User: The target is the co-chaperone DjlA N-terminal domain-containing protein from Bacteroidota.

Target sequence: MGLFDKVFKSAPSGDEKFTQQESFAAVALAVAGADGSVSTQEWNSIVTYIRRLRIYDNFSGPAFDKLFDKLFSKLKKEGPGALVDAAKDGLGDDLKMTAFACAVDIALADGVLEDDEKDIINQLAEALAVDEKTAISIIEVMIIKNKC

Starting antibody Fv, numbered sequentially along each chain: VH: EVQLQESGPSLVKPSQTLSLTCSVTGDSLFGLSRSWIRKFPGNKLEYMGYIFFLGDTDYHPSLKSRISITRDTSKNQHYLQLSSVTTEDTATYYCANGSRGYWGEGTLVTVSA VL: DIVLTQSPATLSVTPGDSVSLSCRASQSIENDLHWYQQKSHESPRLLIKYESELLSGIPSRFSGSGSGTDFTLSINSVETEDFGMYFCQQDFSDFYTFGGGTKLEIK

This is the structural model for those sequences.
Amino acid sequence: MGLFDKVFKSAPSGDEKFTQQESFAAVALAVAGADGSVSTQEWNSIVTYIRRLRIYDNFSGPAFDKLFDKLFSKLKKEGPGALVDAAKDGLGDDLKMTAFACAVDIALADGVLEDDEKDIINQLAEALAVDEKTAISIIEVMIIKNKC
Amino acid sequence: EVQLQESGPSLVKPSQTLSLTCSVTGDSLFGLSRSWIRKFPGNKLEYMGYIFFLGDTDYHPSLKSRISITRDTSKNQHYLQLSSVTTEDTATYYCANGSRGYWGEGTLVTVSA
Amino acid sequence: DIVLTQSPATLSVTPGDSVSLSCRASQSIENDLHWYQQKSHESPRLLIKYESELLSGIPSRFSGSGSGTDFTLSINSVETEDFGMYFCQQDFSDFYTFGGGTKLEIK
């Protein structure tokens, strides 16, 4: 897998591994954009999380524009699963549970998990190595949180 | 797909405040920075400033004393106010969303007595 | 402020000619240089982002090159639809700036 990426797609100007900042935002956007569009509520949820995360403390507005320009382009061309695949190696272990929990919270922003969002959440749990018991617990808590 | 549209007066008197609204429809814009650009007679483009998705603003240094960019995310709108206008502010005003790709149609604003 | 200097101010050419438009930055902007086309009575249209990435739907006769301070937009075999204004724009700094433009006109 990785070796063949180097042979076939990893020319000297090939894709770099996602940073931690790119990976977290990619996970959030993958869930929000699971059906091909992002609602205002889902976008506001992403903004809310970004404002609170210390990994973005030194990001300027232009840096966020460039980050999301890259991620929206990938989402549009390759779909939300590609964002998850690109992000899985860029998250430190200490952020994997955080990213999963935030993704579930974002998916519940309008109170309902759509089938596309369920599929991406399942893919995300696998990619981030979140065990089934923990994933179910996080989902149950986020359903409780989003009741109102 | 995504459409941006400027609205506001086409004629403003010197010393008054120019106020414009940018409305976004199609709602595939993702709350990135919102900006205003103007094109003077003679085809010179000037980036006036923007408001970032976190709410902070940054303005062209020549305009800092007279410009305000604000937004209402619930209406998917952003606004330009340019105070103390002169005839040199006569231009076509464009709103934009994101770093580069989505521009409104532009609106000509003439400043004259 | 980062100043972008475009040259020449005007290019008069015959369809079929190949042209190069220059944009020079007052300091290094890495590859954060973008090219727009603006025809009469139209909004600017993004052609190339990040120095050399051609947008989908833009003809392959357009290409971009350069880095740092010196950038070039090339049009191989100009077509009648290509006449208009061309602007470079940088977003390396928080203050996005435009070049003064190059008018591509029929000879």
């Amino acid at each position: 897998m990785g070796l063949f990426d180097k042979v076939f797609k990893s020319a000297p100007s090939g894709d770099e591994k996602f940073t931690q900042q790119e990976s977290f935002a990619a996970v959030a956007l993958a869930v929000a954009g699971a059906d091909g569009s992002v609602s205002t509520q889902e976008w506001n949820s992403i903004v809310t999380y970004i404002r609170r995360l210390r990994i973005y403390d030194n990001f300027s507005g232009p840096a966020f524009d460039k980050l999301f320009d890259k991620l929206f382009s990938k989402l549009k061309k390759e779909g939300p699963g590609a964002l998850v695949d690109a992000a899985k190696d860029g998250l430190g272990d200490d952020l994997k549970m955080t990213a999963f929990a935030c993704a579930v919270d974002i998916a519940l922003a309008d109170g309902v998990l759509e089938d596309d969002e369920k599929d991406i959440i399942n893919q995300l749990a696998e990619a981030l190595a979140v065990d089934e018991k923990t994933a179910i617990s996080i989902i149950e808590v986020m359903i409780i949180k989003n009741k109102c | 797909e995504v459409q941006l549209q400027e609205s506001g007066p086409s004629l403003v008197k010197p010393s008054q405040t120019l106020s414009l609204t940018c409305s976004v429809t199609g709602d595939s814009l993702f709350g990135l920075s919102r900006s205003w650009i103007r094109k003077f007679p003679g085809n010179k483009l000037e980036y006036m400033g923007y408001i970032f998705f976190l709410g902070d603003t940054d303005y062209h240094p020549s305009l800092k004393s007279r410009i305000s960019i604000t937004r209402d995310t619930s209406k998917n709108q952003h606004y330009l106010q340019l105070s103390s206008v002169t005839t040199e502010d006569t231009a076509t005003y464009y709103c934009a969303n994101g770093s580069r790709g989505y521009w409104g149609e532009g609106t000509l604003v003439t400043v004259s007595a | 402020d980062i100043v972008l200097t475009q040259s020449p101010a005007t290019l008069s050419v015959t369809p079929g000619d190949s042209v190069s438009l220059s944009c020079r930055a007052s300091q290094s902007i890495e590859n954060d240089l973008h090219w727009y086309q603006q025809k009469s009575h139209e909004s600017p249209r993004l052609l190339i982002k990040y120095e050399s990435e051609l947008l989908s739907g833009i003809p392959s006769r357009f290409s971009g090159s350069g880095s740092g301070t010196d950038f070039t937009l090339s049009i191989n075999s100009v077509e009648t639809e290509d006449f208009g204004m061309y602007f470079c724009q940088q977003d390396f700094s928080d203050f996005y700036t435009f070049g003064g433009g190059t008018k591509l006109e029929i000879k």

Advisor: All structures and binding changes here are computed predictions, not laboratory measurements.

User: What does heavy S33->R do?

Advisor: Heavy S33, in CDR-H1, hydrogen bonds to target D65 through both backbone and side chain. The mutation is predicted to impair binding, so the starting design remains the baseline. No reliable pose emerges, but arginine may be too long for this spot despite its complementary charge.

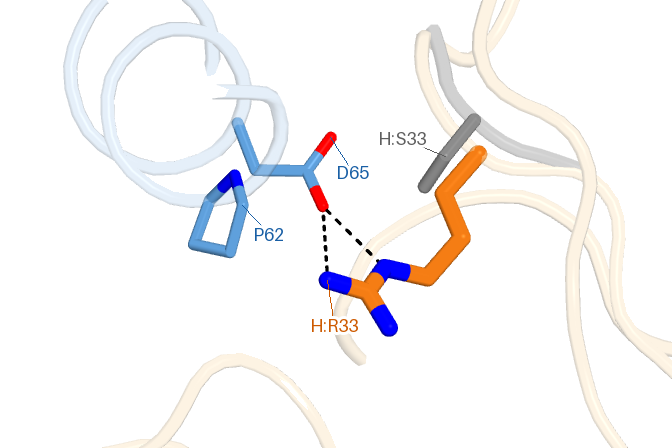
Heavy S33->R beside target P62 and D65, with the old side chain gray, the new one orange and target residues blue. Only one of the repeated predictions is pictured each time, with dashes for its possible hydrogen bonds; the text counts only contacts that most of the models share.

User: And light D32->N?

Advisor: Light D32, in CDR-L1, forms a salt bridge with target K66. The mutation is predicted to be tolerated, without a gain, and is not kept. Asparagine only grazes K66, suggesting that the charge pair contributes little.

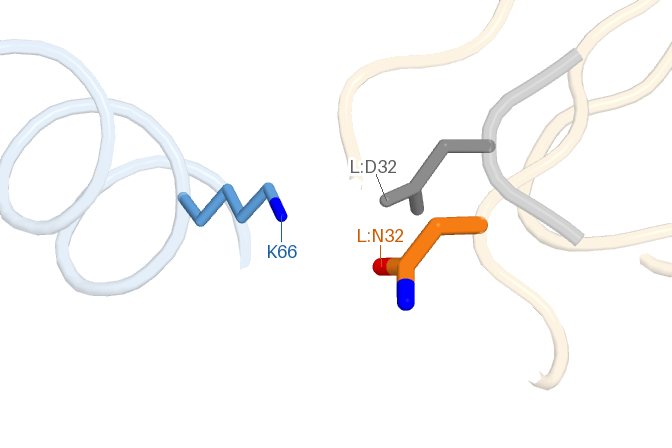
Light D32->N beside target K66.

User: What about heavy L32->Y/R100->I?

Advisor: Heavy L32 rests against target W43 and F68, while heavy R100, in CDR-H3, pairs with target D69. This mutant underperforms severely in silico. Its placement is too uncertain to explain why, and either the tyrosine or the lost charge could be responsible.

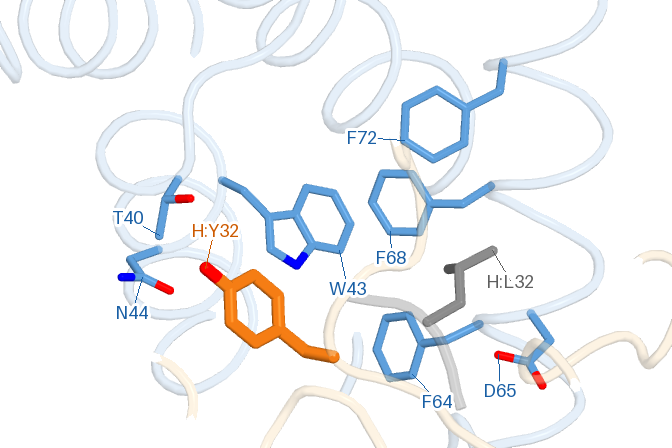
Heavy L32->Y, overlaid on the baseline pose, near target W43, F64, D65 and F68.

User: How does heavy L32->F/S33->T fare?

Advisor: The leucine contacts target W43 and F68, and the serine bonds to target D65. The pair is predicted to improve binding and becomes the baseline. Heavy F32 nestles among target W43, V47, I50, F64, D65 and F68, with a backbone hydrogen bond to D65. Heavy T33 keeps a hydrogen bond to D65 and adds packing against target G61 and P62, while heavy F53 gives up target I50 and F64. Fuller coverage of this largely hydrophobic patch probably helps, though neither mutation can be credited alone.

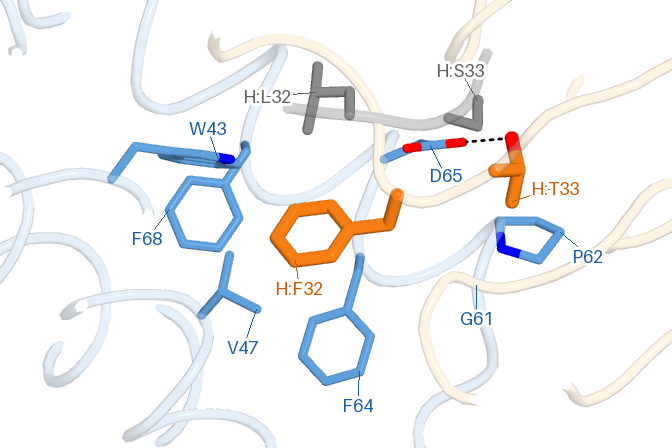
Heavy L32->F/S33->T among target W43, V47, G61, P62, F64, D65 and F68.

User: What happens with light D32->F?

Advisor: The aspartate still pairs with target K66. Predicted binding is essentially unchanged, and the baseline stands. Phenylalanine lies against the lysine, again suggesting that this salt bridge is dispensable.

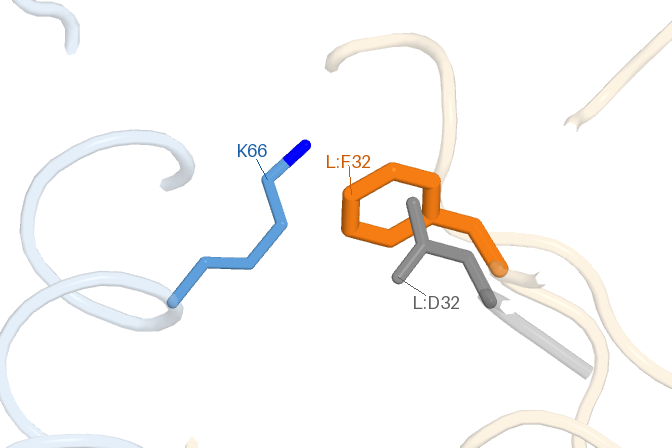
Light D32->F next to target K66.

User: And heavy L29->Y?

Advisor: Heavy L29, in CDR-H1, leans on target W43 and hydrogen bonds to it through the backbone. The mutant performs about as well as the baseline in silico and is not adopted. Tyrosine keeps the bond but loses the packing, while heavy F53 gains contact with target R51, so the changes may offset each other.

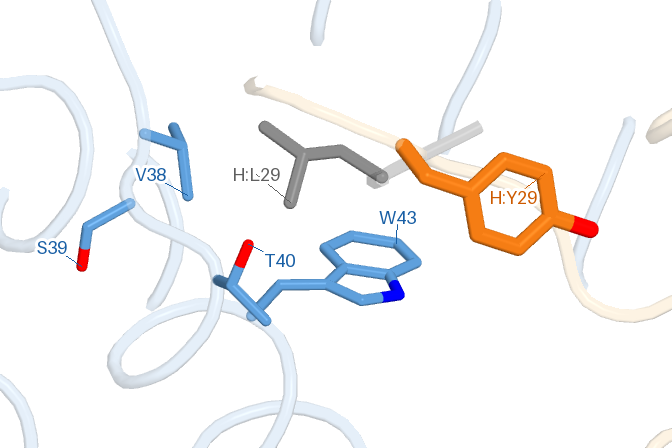
Heavy L29->Y near target V38, S39, T40 and W43.

User: What comes of heavy F32->W/Y50->P?

Advisor: Heavy F32 occupies the patch around target W43, V47 and F64, and heavy Y50, in CDR-H2, sits against target P62. The combination is predicted to be damaging. In a shifted pose, tryptophan meets target W43, F68 and F72, proline makes no lasting contact, and heavy T33 leaves target G61 and P62. The larger ring may fit poorly, or proline may remove needed support.

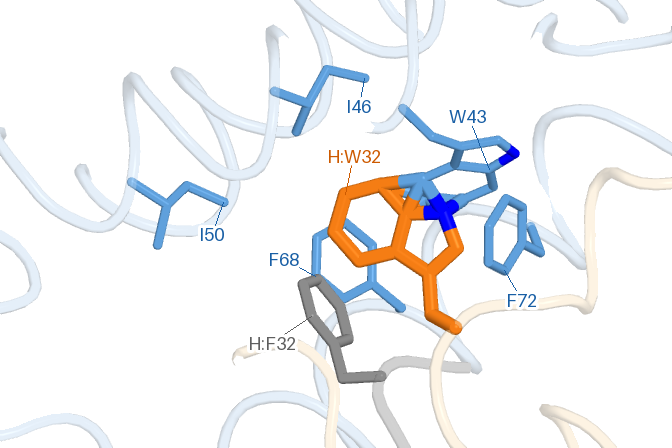
Heavy F32->W near target W43, I46, I50, F68 and F72, with the baseline overlaid on the new pose.

User: How about heavy G31->Y/Y50->R?

Advisor: Heavy G31 just brushes target D65, and heavy Y50 contacts target P62. This mutant underperforms in silico. The antibody moves, with the new tyrosine against target W43 and the arginine only skimming P62 and D65. Heavy D27 gains a salt bridge to target K76, but heavy F32 loses target F64 and D65, which plausibly costs more.

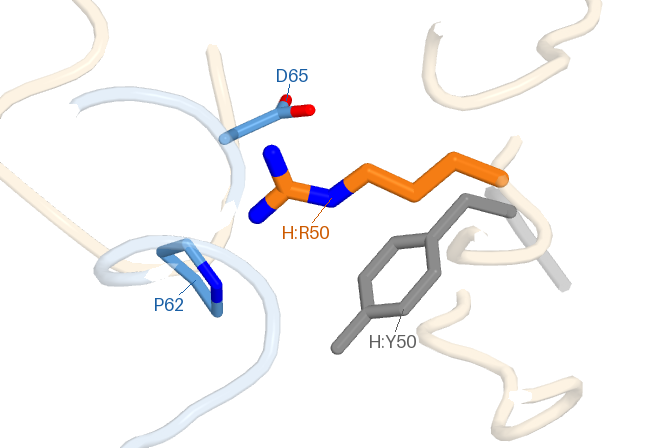
Heavy Y50->R near target P62 and D65, with the baseline overlaid on the new pose.

User: What does heavy S99->I do?

Advisor: Heavy S99, in CDR-H3, makes only glancing contact with target D65. The mutation is predicted to be advantageous and joins the baseline. Isoleucine packs against target D65 and K66, probably because it can reach the carbon portions of these charged residues. Elsewhere, heavy F52 meets target R51, heavy D56 forms a salt bridge with R51, and heavy F53 reaches target N44, although light Y96 leaves target P62.

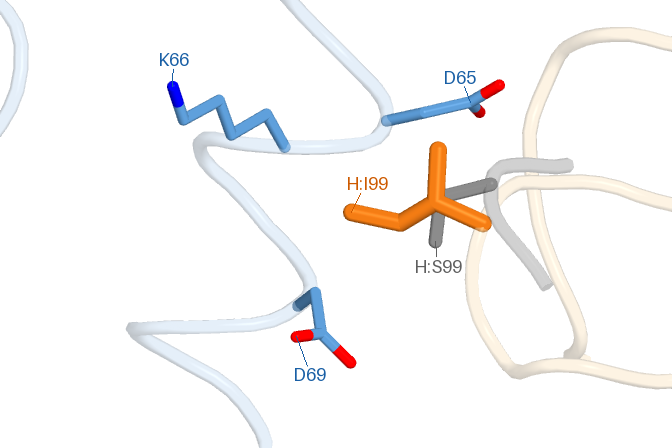
Heavy S99->I beside target D65, K66 and D69.

User: And heavy L54->F?

Advisor: Heavy L54, in CDR-H2, lies against target R51. Phenylalanine is predicted to impair binding. It keeps R51 and adds target V47, but heavy S28 loses its hydrogen bond to target T40, heavy F32 its packing with target D65, and heavy F52 its contact with R51. Accommodating the ring seems to disturb other parts of the interface.

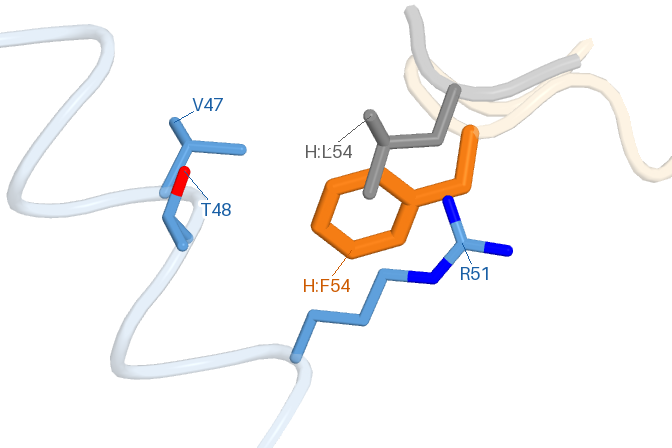
Heavy L54->F near target V47, T48 and R51.

User: What about heavy F32->N/L54->T?

Advisor: Heavy F32 now touches target W43, V47, F64, D65 and F68, and heavy L54 touches target R51. In silico, the mutant underperforms. Threonine keeps R51 and adds a hydrogen bond to it, but asparagine scarcely reaches target W43, N44 and D65, and heavy T33 loses target G61 and P62. The missing aromatic ring is the likelier cause, though its effect is not isolated.

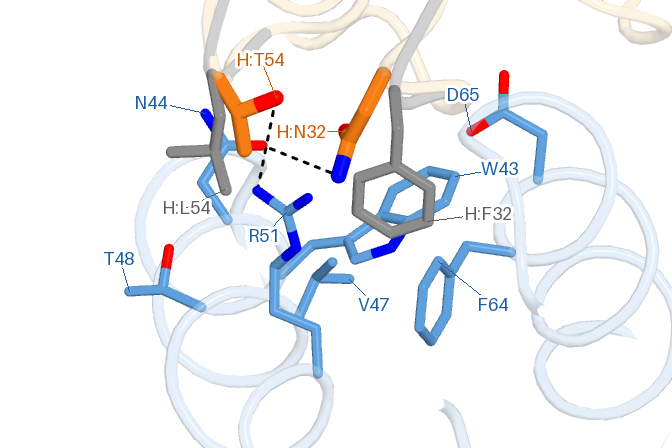
Heavy F32->N/L54->T among target W43, N44, V47, R51, F64 and D65.

User: How does heavy L29->I/F53->L compare?

Advisor: In this baseline, heavy L29 only grazes target T40, while heavy F53 rests on target N44 and V47. Together the mutations are predicted to be damaging. The pose changes, placing isoleucine on target W43 and leucine on target V47 and T48. Heavy F30 and G31 gain backbone hydrogen bonds to N44, which apparently do not make up for heavy F32 losing target V47 and F64.

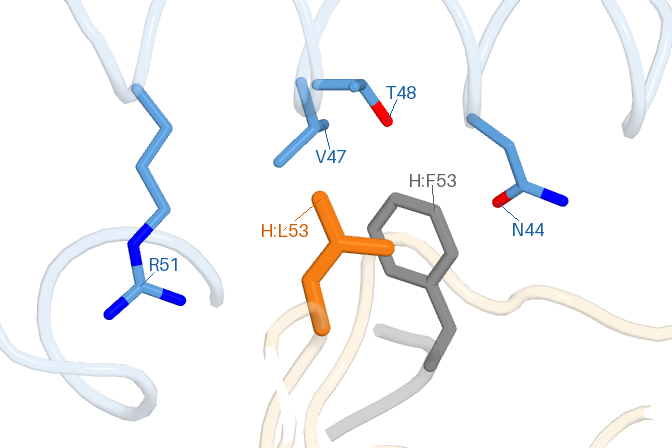
Heavy F53->L near target N44, V47, T48 and R51.

User: What does heavy L29->Y do on the current baseline?

Advisor: Here the leucine starts with just that faint contact with target T40. This time the mutation is predicted to impair binding. Tyrosine makes a backbone hydrogen bond to target W43 and heavy F30 gains target V38, while heavy F53 loses target N44. These contacts do not clearly explain the decline, but the earlier tolerance appears to depend on the surrounding sequence.

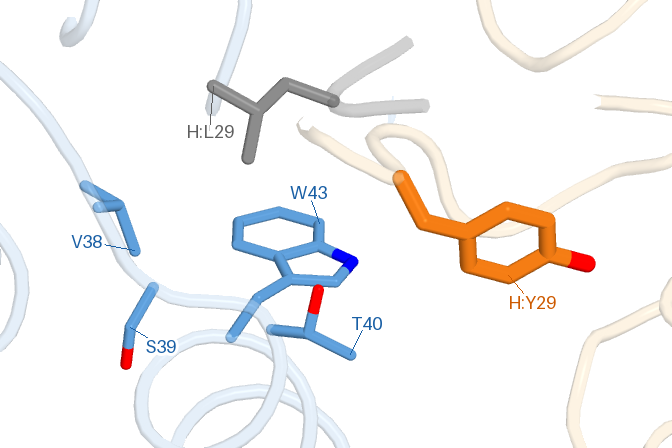
Heavy L29->Y alongside target V38, S39, T40 and W43.

User: And heavy L54->V/I99->P?

Advisor: The leucine contacts target R51, and the isoleucine target D65 and K66. The pair underperforms in silico. Valine retains R51 and proline meets target D65 and D69, but heavy F32 loses target V47 and F64, and heavy S28 its bond to target T40. Proline may reshape CDR-H3, although valine could also contribute.

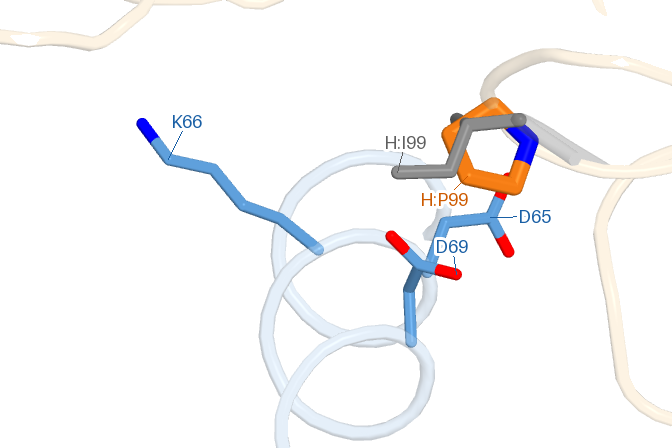
Heavy I99->P beside target D65, K66 and D69.

User: What about heavy Y50->R alone?

Advisor: The tyrosine sits against target P62. Replacing it is predicted to be severely damaging. Arginine forms a salt bridge with target D65, but the antibody shifts: heavy F32 trades target V47 and F64 for F72, and heavy S28 loses target T40. The new charge pair may draw the antibody away from a better packed arrangement.

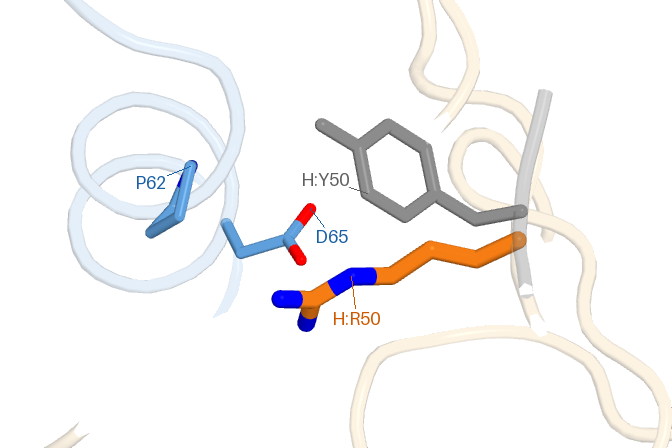
Heavy Y50->R beside target P62 and D65, with the baseline superimposed on the new pose.

User: Which design is best overall?

Advisor: The one carrying heavy L32->F/S33->T/S99->I, which far outperforms the start in silico and has a confidently predicted interface.

Its sequence is: VH: EVQLQESGPSLVKPSQTLSLTCSVTGDSLFGFTRSWIRKFPGNKLEYMGYIFFLGDTDYHPSLKSRISITRDTSKNQHYLQLSSVTTEDTATYYCANGIRGYWGEGTLVTVSA VL: DIVLTQSPATLSVTPGDSVSLSCRASQSIENDLHWYQQKSHESPRLLIKYESELLSGIPSRFSGSGSGTDFTLSINSVETEDFGMYFCQQDFSDFYTFGGGTKLEIK

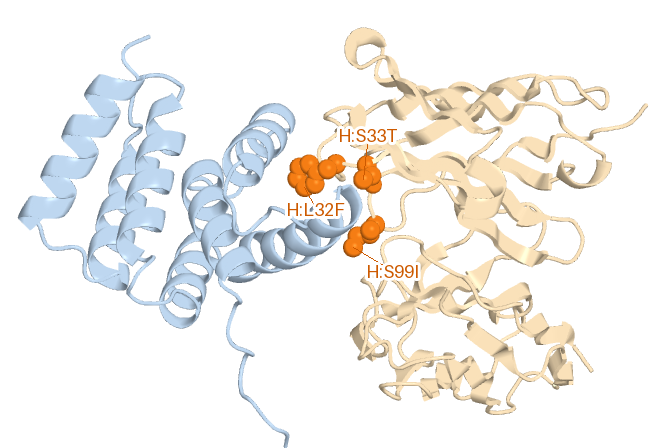
The final complex, with the target pale blue, the antibody pale orange and the side chains of heavy L32->F/S33->T/S99->I as orange spheres.

User: What does this target want from a binder?

Advisor: The predictions favor close packing against its helices, mostly by the heavy chain. At the center, phenylalanine at heavy 32 covers target W43, V47, F64 and F68, while threonine at heavy 33 contacts target G61 and P62, and both hydrogen bond to target D65. A branched hydrophobic side chain, isoleucine, suits heavy 99 against target D65 and K66.

Around these, the predictions favor keeping heavy Y50 on target P62 and the medium-sized heavy L54 on target R51. The aromatic heavy F52 and F53 extend the packing, and heavy S28 bonds to target T40. Salt bridges join heavy D56 to target R51, and heavy R100 and light K49 to target D69, though their individual value is untested. Light 32 appears not to need its charge.

The predictions argue against arginine at heavy 33 or 50, phenylalanine at heavy 54 and, alongside heavy I99, tyrosine at heavy 29. Tyrosine, tryptophan or asparagine at heavy 32 and proline at heavy 50 or 99 are suspect, but appear only in double mutants. Above all, the predictions disfavor gaining a hydrogen bond or salt bridge at the cost of moving heavy F32 off target V47 or F64.